The target is a peptide ABC transporter ATP-binding protein from Clostridia.

Target sequence: MNIQTKSLSKIYGEGEAAVTALQPCSFEISGGERVAIVGASGSGKSTLLHLLGALDTPSGGSILFDGKRLPAQEEALSRFRLSNIGFIFQEYNLLPELTALENIVLPSLLRGKKKDTPYLNRLIERLDLSDRLSHFPSQLSGGQQQRVAIVRALTNKPQLLLCDEPTGSLDTEHSRQVMELLEELQAEYGFTLIVVTHNPDIAEQFPRILTLSDGMVGGDLT

Starting minibinder sequence: MDEKELIKKIMKKAKKYDEQILKEVEEAKENGKSPEEYRKLKIQKKIIESAVDQMEKFLDKLQ

Structure prediction before any mutation:
């Protein structure tokens, strides 16, 4: 999925209390790219990811997905996200009252299309979750919860995978394993991968790095 | 298992969680939590509300 921003900006609040979280930025990410967005806490990196994921609306400018603007109506926008965008968060965002399997299949149930059972079974096995499907998130390690979140994010075969600090709650070894897994899955399935992180060691693993400082998108290391 | 019954079960649990997140959003606003923490909670709520709304619409179409 190709993404293009045109003077994209975000402002929170009004009047003297207004904060410019993202200053106008224009850039393009080609379909199938692996891109890291690196910045310190408060730099606007989560704001940018939420805009790229259609989870928040721009204050100014526009975003094009494969050359097209997003739908204005929330119902159509929700369907666009469900079909095209997978999300991975630092806090996993698993539904705590659902089992691992129920969390994984939820996007396919919401889409209302026949799920690809062989595809899902291969993902579950590859991520070593076959023996954990009946467990609730509280019965899983952080690494296992993140693996459940990864399978959930890929269930509808999205063209775009957006990750907000995907290893931020993991130790060094589990972080390395998750990042290697994401790279392998991206190489196999060809989705566009965008990882937002404050960690330069994670960002250095990507062929393209965008920097974000004080709401300003800078440097491109391709 | 019937997909309709599974969706109803999941929707009931998701609605309960959505009510919890709403309480946390209101508490964060009233207690002066950081603007970033408040916005993060609002994104979580939007995700859950979207899921619940989609489940309700899917169930309505099955009638």
């Amino acid at each position: 999925m190709n993404i293009q921003t045109k003077s994209l900006s975000k402002i929170y609040g009004e009047g003297e209390a207004a904060v410019t979280a993202l200053q106008p930025c224009s850039f393009e990410i080609s379909g199938g790219e692996r891109v890291a967005i690196v910045g310190a806490s408060g730099s606007g990196k989560s704001t940018l990811l939420h805009l790229l994921g259609a989870l928040d609306t721009p204050s100014g400018g526009s975003i094009l997905f494969d050359g097209k603007r997003l739908p204005a109506q929330e119902e159509a926008l929700s369907r666009f996200r469900l079909s095209n965008i997978g999300f991975i968060f630092q806090e996993y965002n698993l539904l705590p009252e659902l089992t691992a399997l129920e969390n994984i299949v939820l996007p396919s149930l919401l889409r209302g299309k026949k799920k690809d059972t062989p595809y899902l079974n291969r993902l579950i096995e590859r991520l070593d979750l076959s023996d954990r499907l009946s467990h609730f998130p509280s019965q899983l390690s952080g690494g296992q919860q993140q693996r459940v979140a990864i399978v959930r994010a890929l269930t509808n075969k999205p063209q775009l995978l957006l990750c907000d600090e995907p290893t931020g709650s993991l130790d060094t070894e589990h972080s390395r394993q998750v990042m290697e897994l994401l790279e392998e899955l991206q190489a196999e399935y060809g989705f566009t991968l965008i990882v937002v992180t404050h960690n330069p060691d994670i960002a250095e693993q990507f062929p393209r790095i965008l920097t974000l400082s004080d709401g300003m998108v800078g440097g491109d290391l391709t | 298992m019937d997909e309709k019954e599974l969706i109803k079960k999941i929707m009931k649990k998701a609605k309960k969680y959505d009510e919890q997140i709403l309480k946390e959003v209101e508490e964060a606003k009233e207690n002066g939590k950081s603007p970033e923490e408040y916005r993060k909670l609002k994104i979580q709520k939007k995700i859950i509300e979207s899921a619940v709304d989609q489940m309700e619409k899917f169930l309505d179409k099955l009638q």

All structures and binding effects described here are predicted by a model, and none is an experimental observation.

## Step 1

What does L6Y/I43A do to the starting binder?

Prediction: The pair makes binding more likely, by the model, and becomes the baseline. On binder helix 1, Y6 keeps the leucine's contact with target L109 and also reaches E102. On helix 2, A43 still packs against target H50 and L55, while binder I47 gains target F87. A smaller residue at 43 may let the helix settle closer, though either substitution could be responsible.

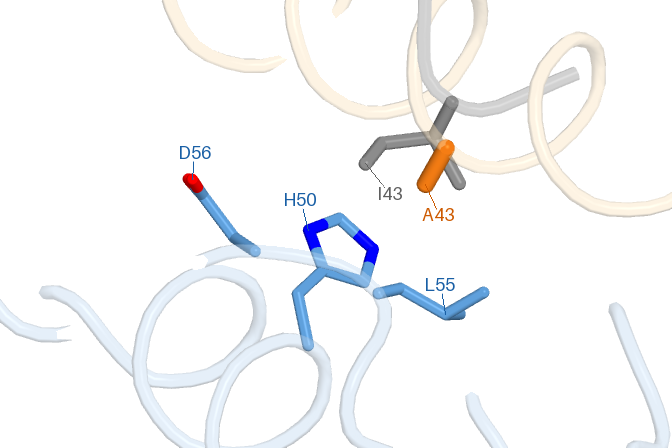
I43A beside target H50, L55 and D56, with the old side chain gray, the new one orange and target residues blue. Each close-up shows one of several predicted models, with close polar atoms joined by dashes; some don't hold up in repeat predictions, and the text doesn't count them.

## Step 2

How does I47H, on helix 2, compare with the baseline?

Prediction: The model finds binding about equally likely, so the baseline stays. Histidine keeps the isoleucine's packing on target F87 and F89, gives up L55 and hydrogen-bonds to N93. Binder Q44 and I48 also gain contacts with N93. The polar gain may simply offset the hydrophobic loss.

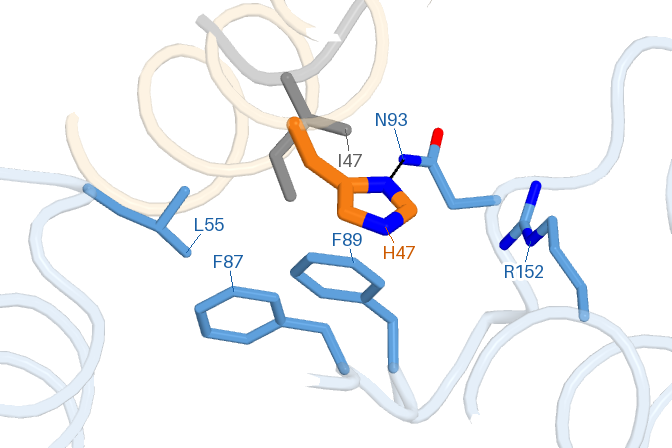
I47H among target L55, F87, F89, N93 and R152.

## Step 3

What follows from Y6I/A14D/I48L?

Prediction: This variant is far less likely to bind, by the model, and is dropped. It cannot be placed reliably, so its contacts are unknown. In the baseline, Y6 rests on target E102 and L109, I48 packs on L95, and A14 grazes that same leucine. A charged aspartate beside L95 could be costly, but its effect is not isolated.

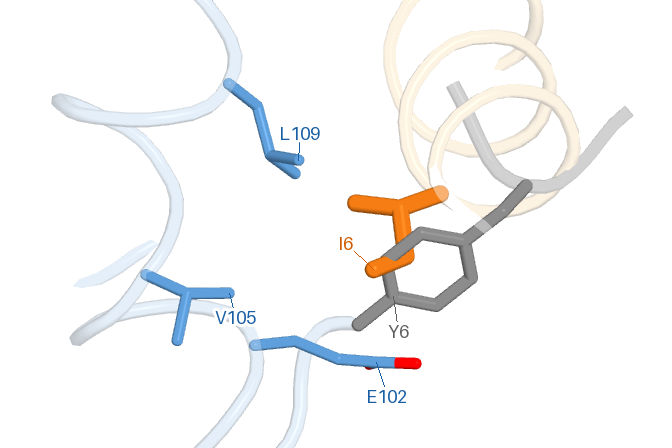
Y6I near target E102, V105 and L109, with the variant overlaid on the earlier design's pose.

## Step 4

How does the binder fare with A14V/A43L?

Prediction: Modelled binding becomes less likely, and the baseline stands. V14 packs more fully on target L95, but L43 holds only H50 where alanine also touched L55. Binder K46 loses L55 too, and I47 loses F87 and F89. This pattern suggests that leucine props helix 2 away from the target, although V14 may contribute.

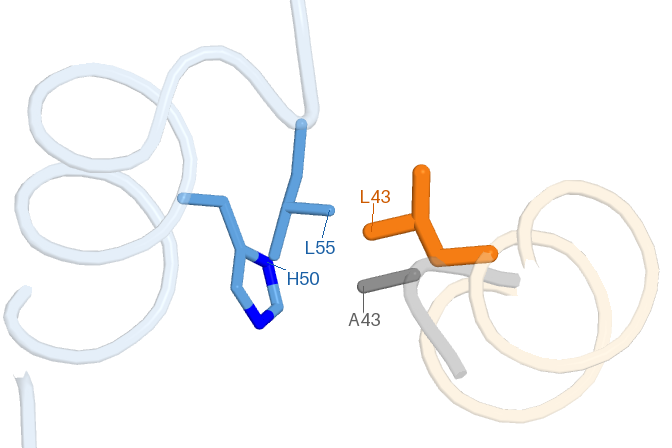
A43L next to target H50 and L55.

## Step 5

What is the effect of K40H on helix 2?

Prediction: By the model, the variant is less likely to bind, and it is set aside. K40 only brushes target S46, H50 and D164, and the histidine variant has no dependable pose. A rigid ring may fit this polar site poorly, but such faint contacts explain little.

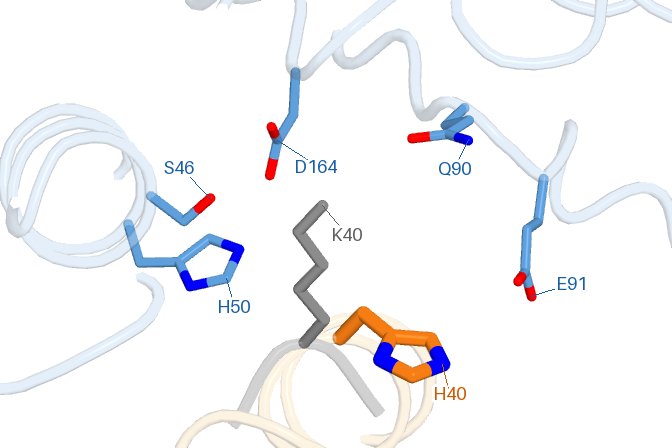
K40H with target S46, H50, Q90, E91 and D164.

## Step 6

What happens when I47H comes as part of I10L/I47H?

Prediction: Together they are more likely to bind, by the model, and both enter the baseline. H47 again trades target L55 for a hydrogen bond to N93 while keeping F87 and F89. On helix 1, L10 packs on target L98 just as isoleucine did. Since I47H alone was neutral, L10 seems to matter, by itself or with H47, though its contacts do not show why.

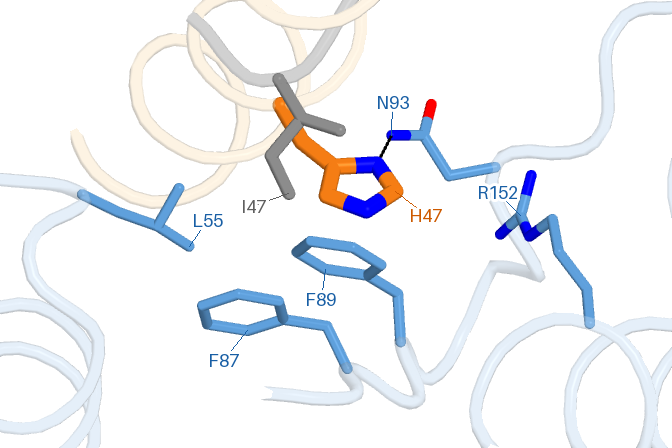
I47H, this time in the I10L/I47H variant, with target L55, F87, F89, N93 and R152.

## Step 7

Where does K46R, on helix 2, leave the design?

Prediction: It is less likely to bind in the model, so lysine stays. Both residues pack on target L55, form a salt bridge with E74 and lie near the like-charged R81. Elsewhere, binder S50 loses its hydrogen bond to target S78, and L10 loses L98. Arginine's bulkier tip may shift the binder.

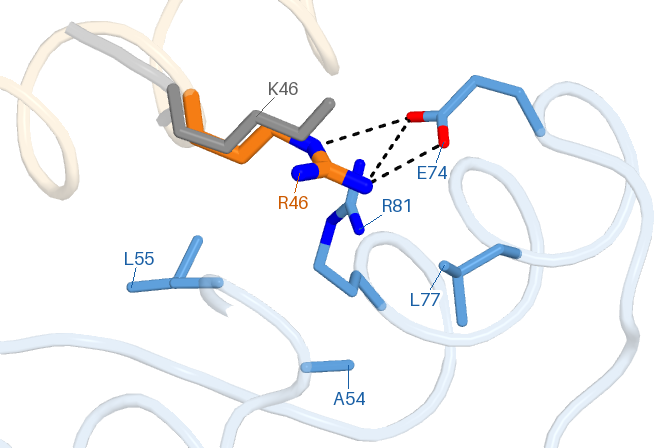
K46R amid target A54, L55, E74, L77 and R81.

## Step 8

What does E24R change on helix 1?

Prediction: The model rates binding as more likely, and R24 joins the baseline. The glutamate had no lasting contact with the target, whereas arginine forms a salt bridge with target E91. A long, positive side chain appears to suit this acidic loop residue.

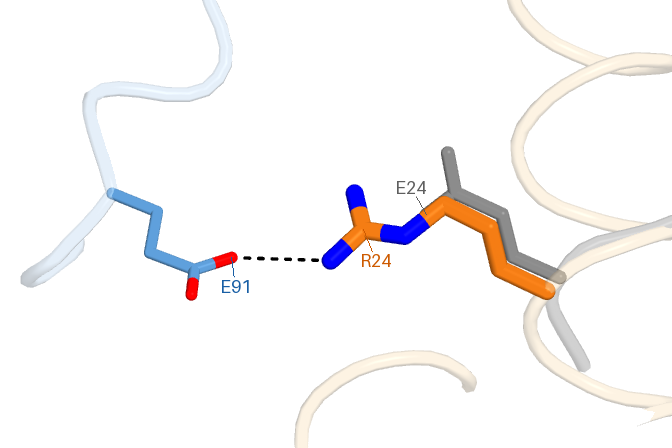
E24R and target E91.

## Step 9

How does Y17H on helix 1 turn out?

Prediction: Binding is far less likely, by the model, and Y17 is kept. Histidine still packs on target L95 and P96 but lacks tyrosine's hydrogen bond to N93. Binder A14 also loses target L95, and K16 loses its salt bridge with E97, despite some new contacts elsewhere. Tyrosine's longer reach probably helps hold the helix against this loop.

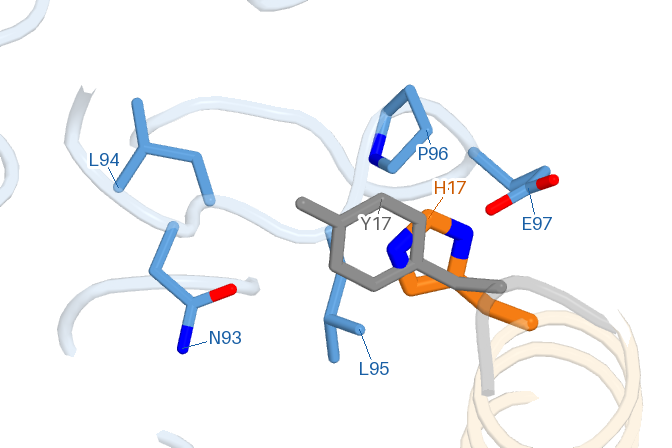
Y17H along target N93, L94, L95, P96 and E97.

## Step 10

What comes of K13R/Y17L/R39K?

Prediction: The model makes this variant far less likely to bind and finds no trustworthy pose, so the baseline holds. There, K13 hydrogen-bonds to the backbone of target E97 and packs on E97 and L98, while R39 lies against target Y12. Leucine cannot supply Y17's hydrogen bond to target N93, echoing step 9, but the other substitutions may share the blame.

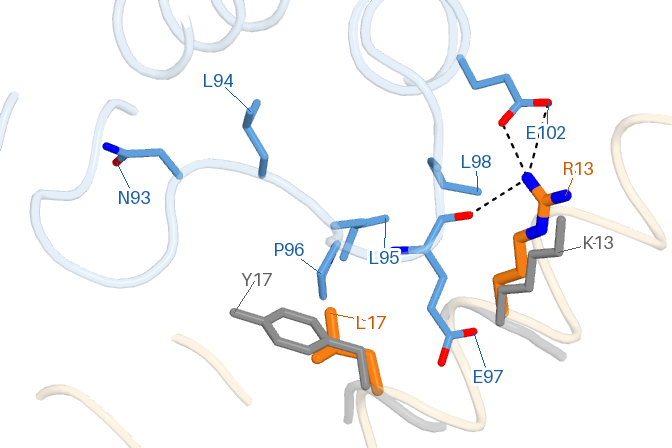
K13R and Y17L beside target N93 through L98 and E102.

## Step 11

How does K8Q/Y38H/Q54I compare?

Prediction: Modelled binding is more likely, and all three are carried forward. Binder positions 8 and 38 make no steady target contact before or after. On helix 2, I54 gives up glutamine's hydrogen bond to target S78, keeps packing on S78, L82 and L110, and adds R79, while binder M55 loses target L106. A hydrophobic residue beside these leucines is a plausible cause, though it is not tested alone.

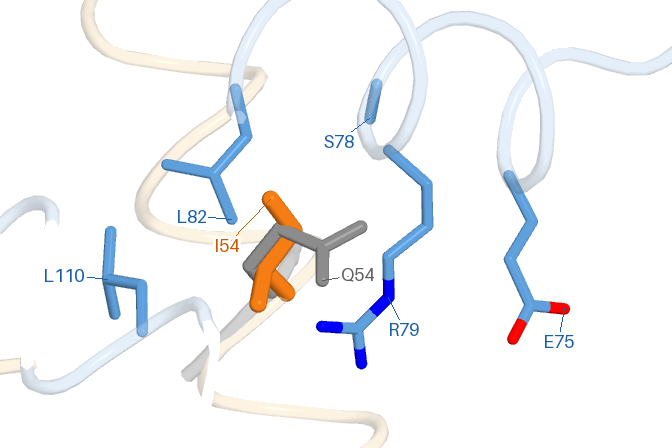
Q54I with target E75, S78, R79, L82 and L110.

## Step 12

What is expected of A14W/A43M?

Prediction: The pair is far less likely to bind, by the model, and is discarded without a reliable pose. In the baseline, A14 sits against target L95, and A43 against H50 and L55. Both replacements are much larger, so crowding at either site could keep the binder from seating.

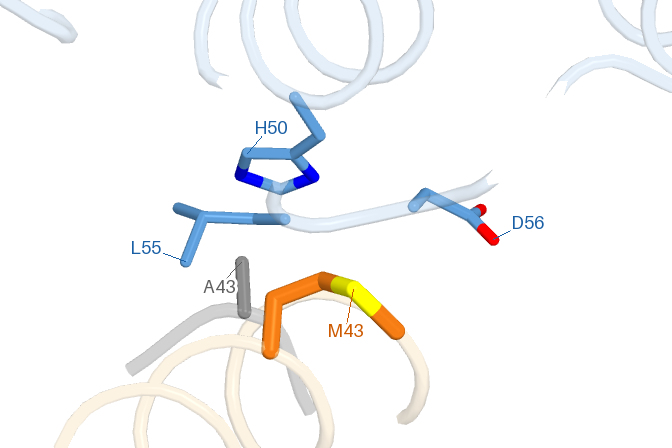
A43M near target H50, L55 and D56.

## Step 13

And A43V by itself?

Prediction: The model judges binding far less likely, so alanine remains. Valine still packs on target H50 and L55, but helix 1 loses the contacts of L10 with target L98, Y17 with N93 and R24 with E91. New salt bridges from binder K40 and K57 evidently do not compensate. The branched side chain may tilt the whole binder.

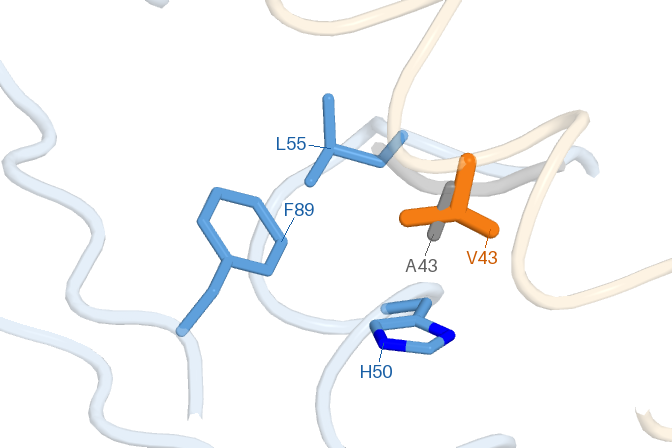
A43V against target H50, L55 and F89.

## Step 14

What does K46Y/D53L do on helix 2?

Prediction: With these substitutions the design is far less likely to bind, by the model, and neither is kept. No convincing pose emerges. D53L removes a negative charge near target E74, but K46Y removes the salt bridge to that residue and puts a broad ring beside L55. Step 7 makes position 46 the likelier culprit, without proving it.

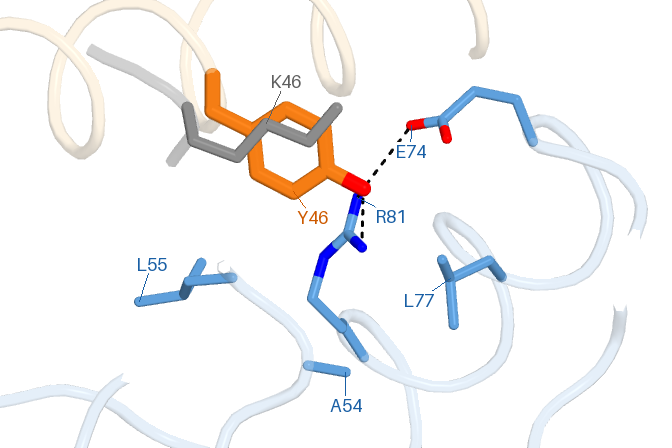
K46Y among target A54, L55, E74, L77 and R81.

## Step 15

How does the model respond to A43E?

Prediction: It finds binding far less likely and cannot place the variant with confidence, leaving the baseline unchanged. Glutamate brings bulk and charge to alanine's spot against target H50 and L55, with the acidic D164 nearby. Limited room would fit all the results at this position.

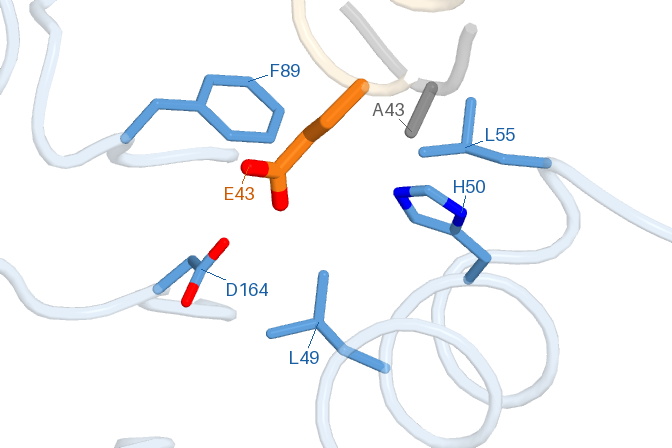
A43E with target L49, H50, L55, F89 and D164.

## Step 16

What results from R24Q/E36D?

Prediction: The modelled likelihood of binding is about unchanged, and the baseline is retained. Q24 loses the salt bridge to target E91. The shorter D36 keeps a hydrogen bond to the backbone of target G42 but loses S41 and the salt bridge with K45. Binder K40 gains a salt bridge with target E165, which may compensate, so the contacts lost here seem dispensable in this combination.

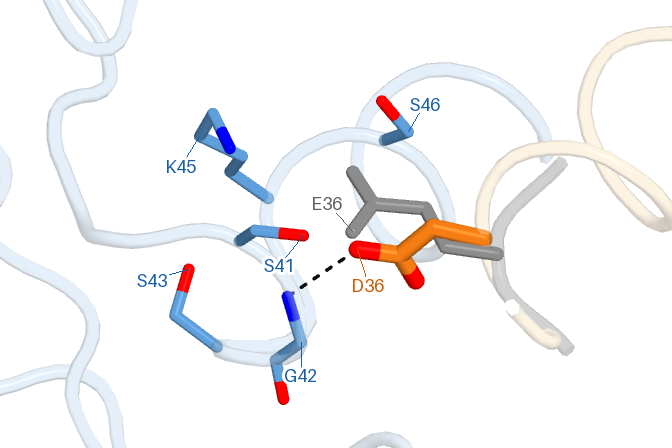
E36D beside target S41, G42, S43, K45 and S46.

## Step 17

What difference does K40A make?

Prediction: The variant is about as likely to bind as the baseline, by the model, and is not adopted. Lysine packs on target S46, whereas alanine only grazes H50. The positive charge therefore seems unnecessary, and the setback with K40H more probably reflects histidine's own shape or chemistry.

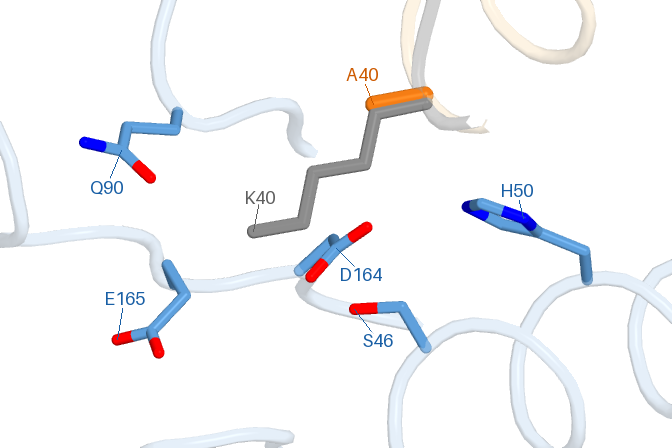
K40A near target S46, H50, Q90, D164 and E165.

## Step 18

How does F58I, near the end of helix 2, fare?

Prediction: It makes binding more likely in the model and becomes the baseline. Phenylalanine has no consistent target contact, while isoleucine packs on target L110. The compact side chain seems to extend the hydrophobic patch formed by binder I54 and M55.

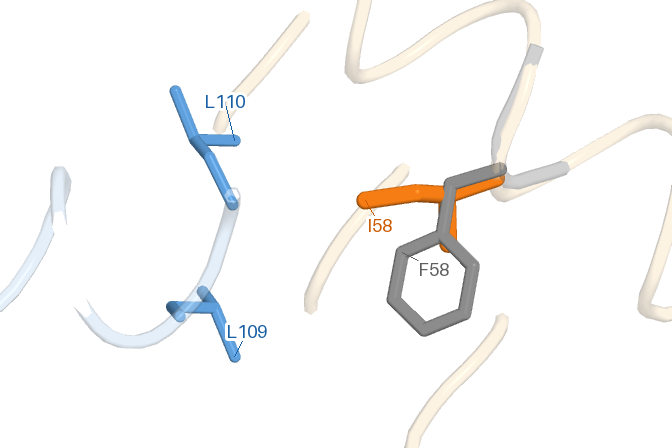
F58I beside target L109 and L110.

## What the target wants

The best design carries L6Y/K8Q/I10L/E24R/Y38H/I43A/I47H/Q54I/F58I. By the model, it is far more likely to bind than the starting design, and its interface is predicted with confidence.

Final sequence: MDEKEYIQKLMKKAKKYDEQILKRVEEAKENGKSPEEHRKLKAQKKHIESAVDIMEKILDKLQ

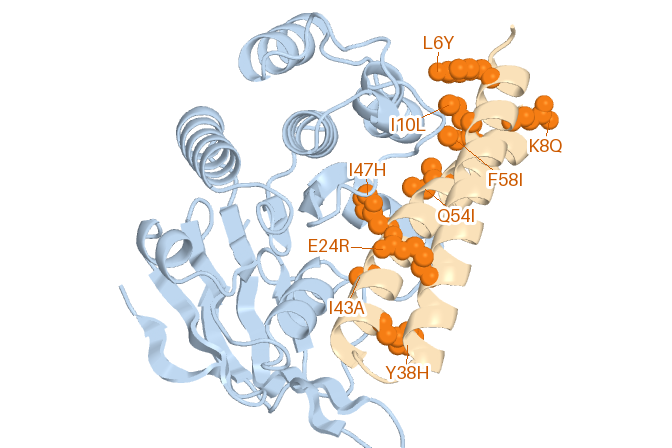
The final complex, with the target pale blue, the binder pale orange and side chains that differ from the start as orange spheres.

On binder helix 1, the predictions favor Y6 and L10 against target L109 and L98, and especially Y17, which packs on L95 and P96 and hydrogen-bonds to N93. R24 offers a useful, though apparently not essential, positive charge toward target E91.

On helix 2, they favor alanine at 43 against target H50 and L55, and lysine at 46 beside E74. Position 47 accepts isoleucine or histidine against target F87 and F89, with histidine also reaching N93. Aliphatic residues at 54 and 58 suit the surface around target L82 and L110.

The predictions argue against larger or charged residues at binder position 43, replacing Y17 or K46, and histidine at 40. Enlarging or charging A14 also looks risky, though it is only tried alongside other substitutions.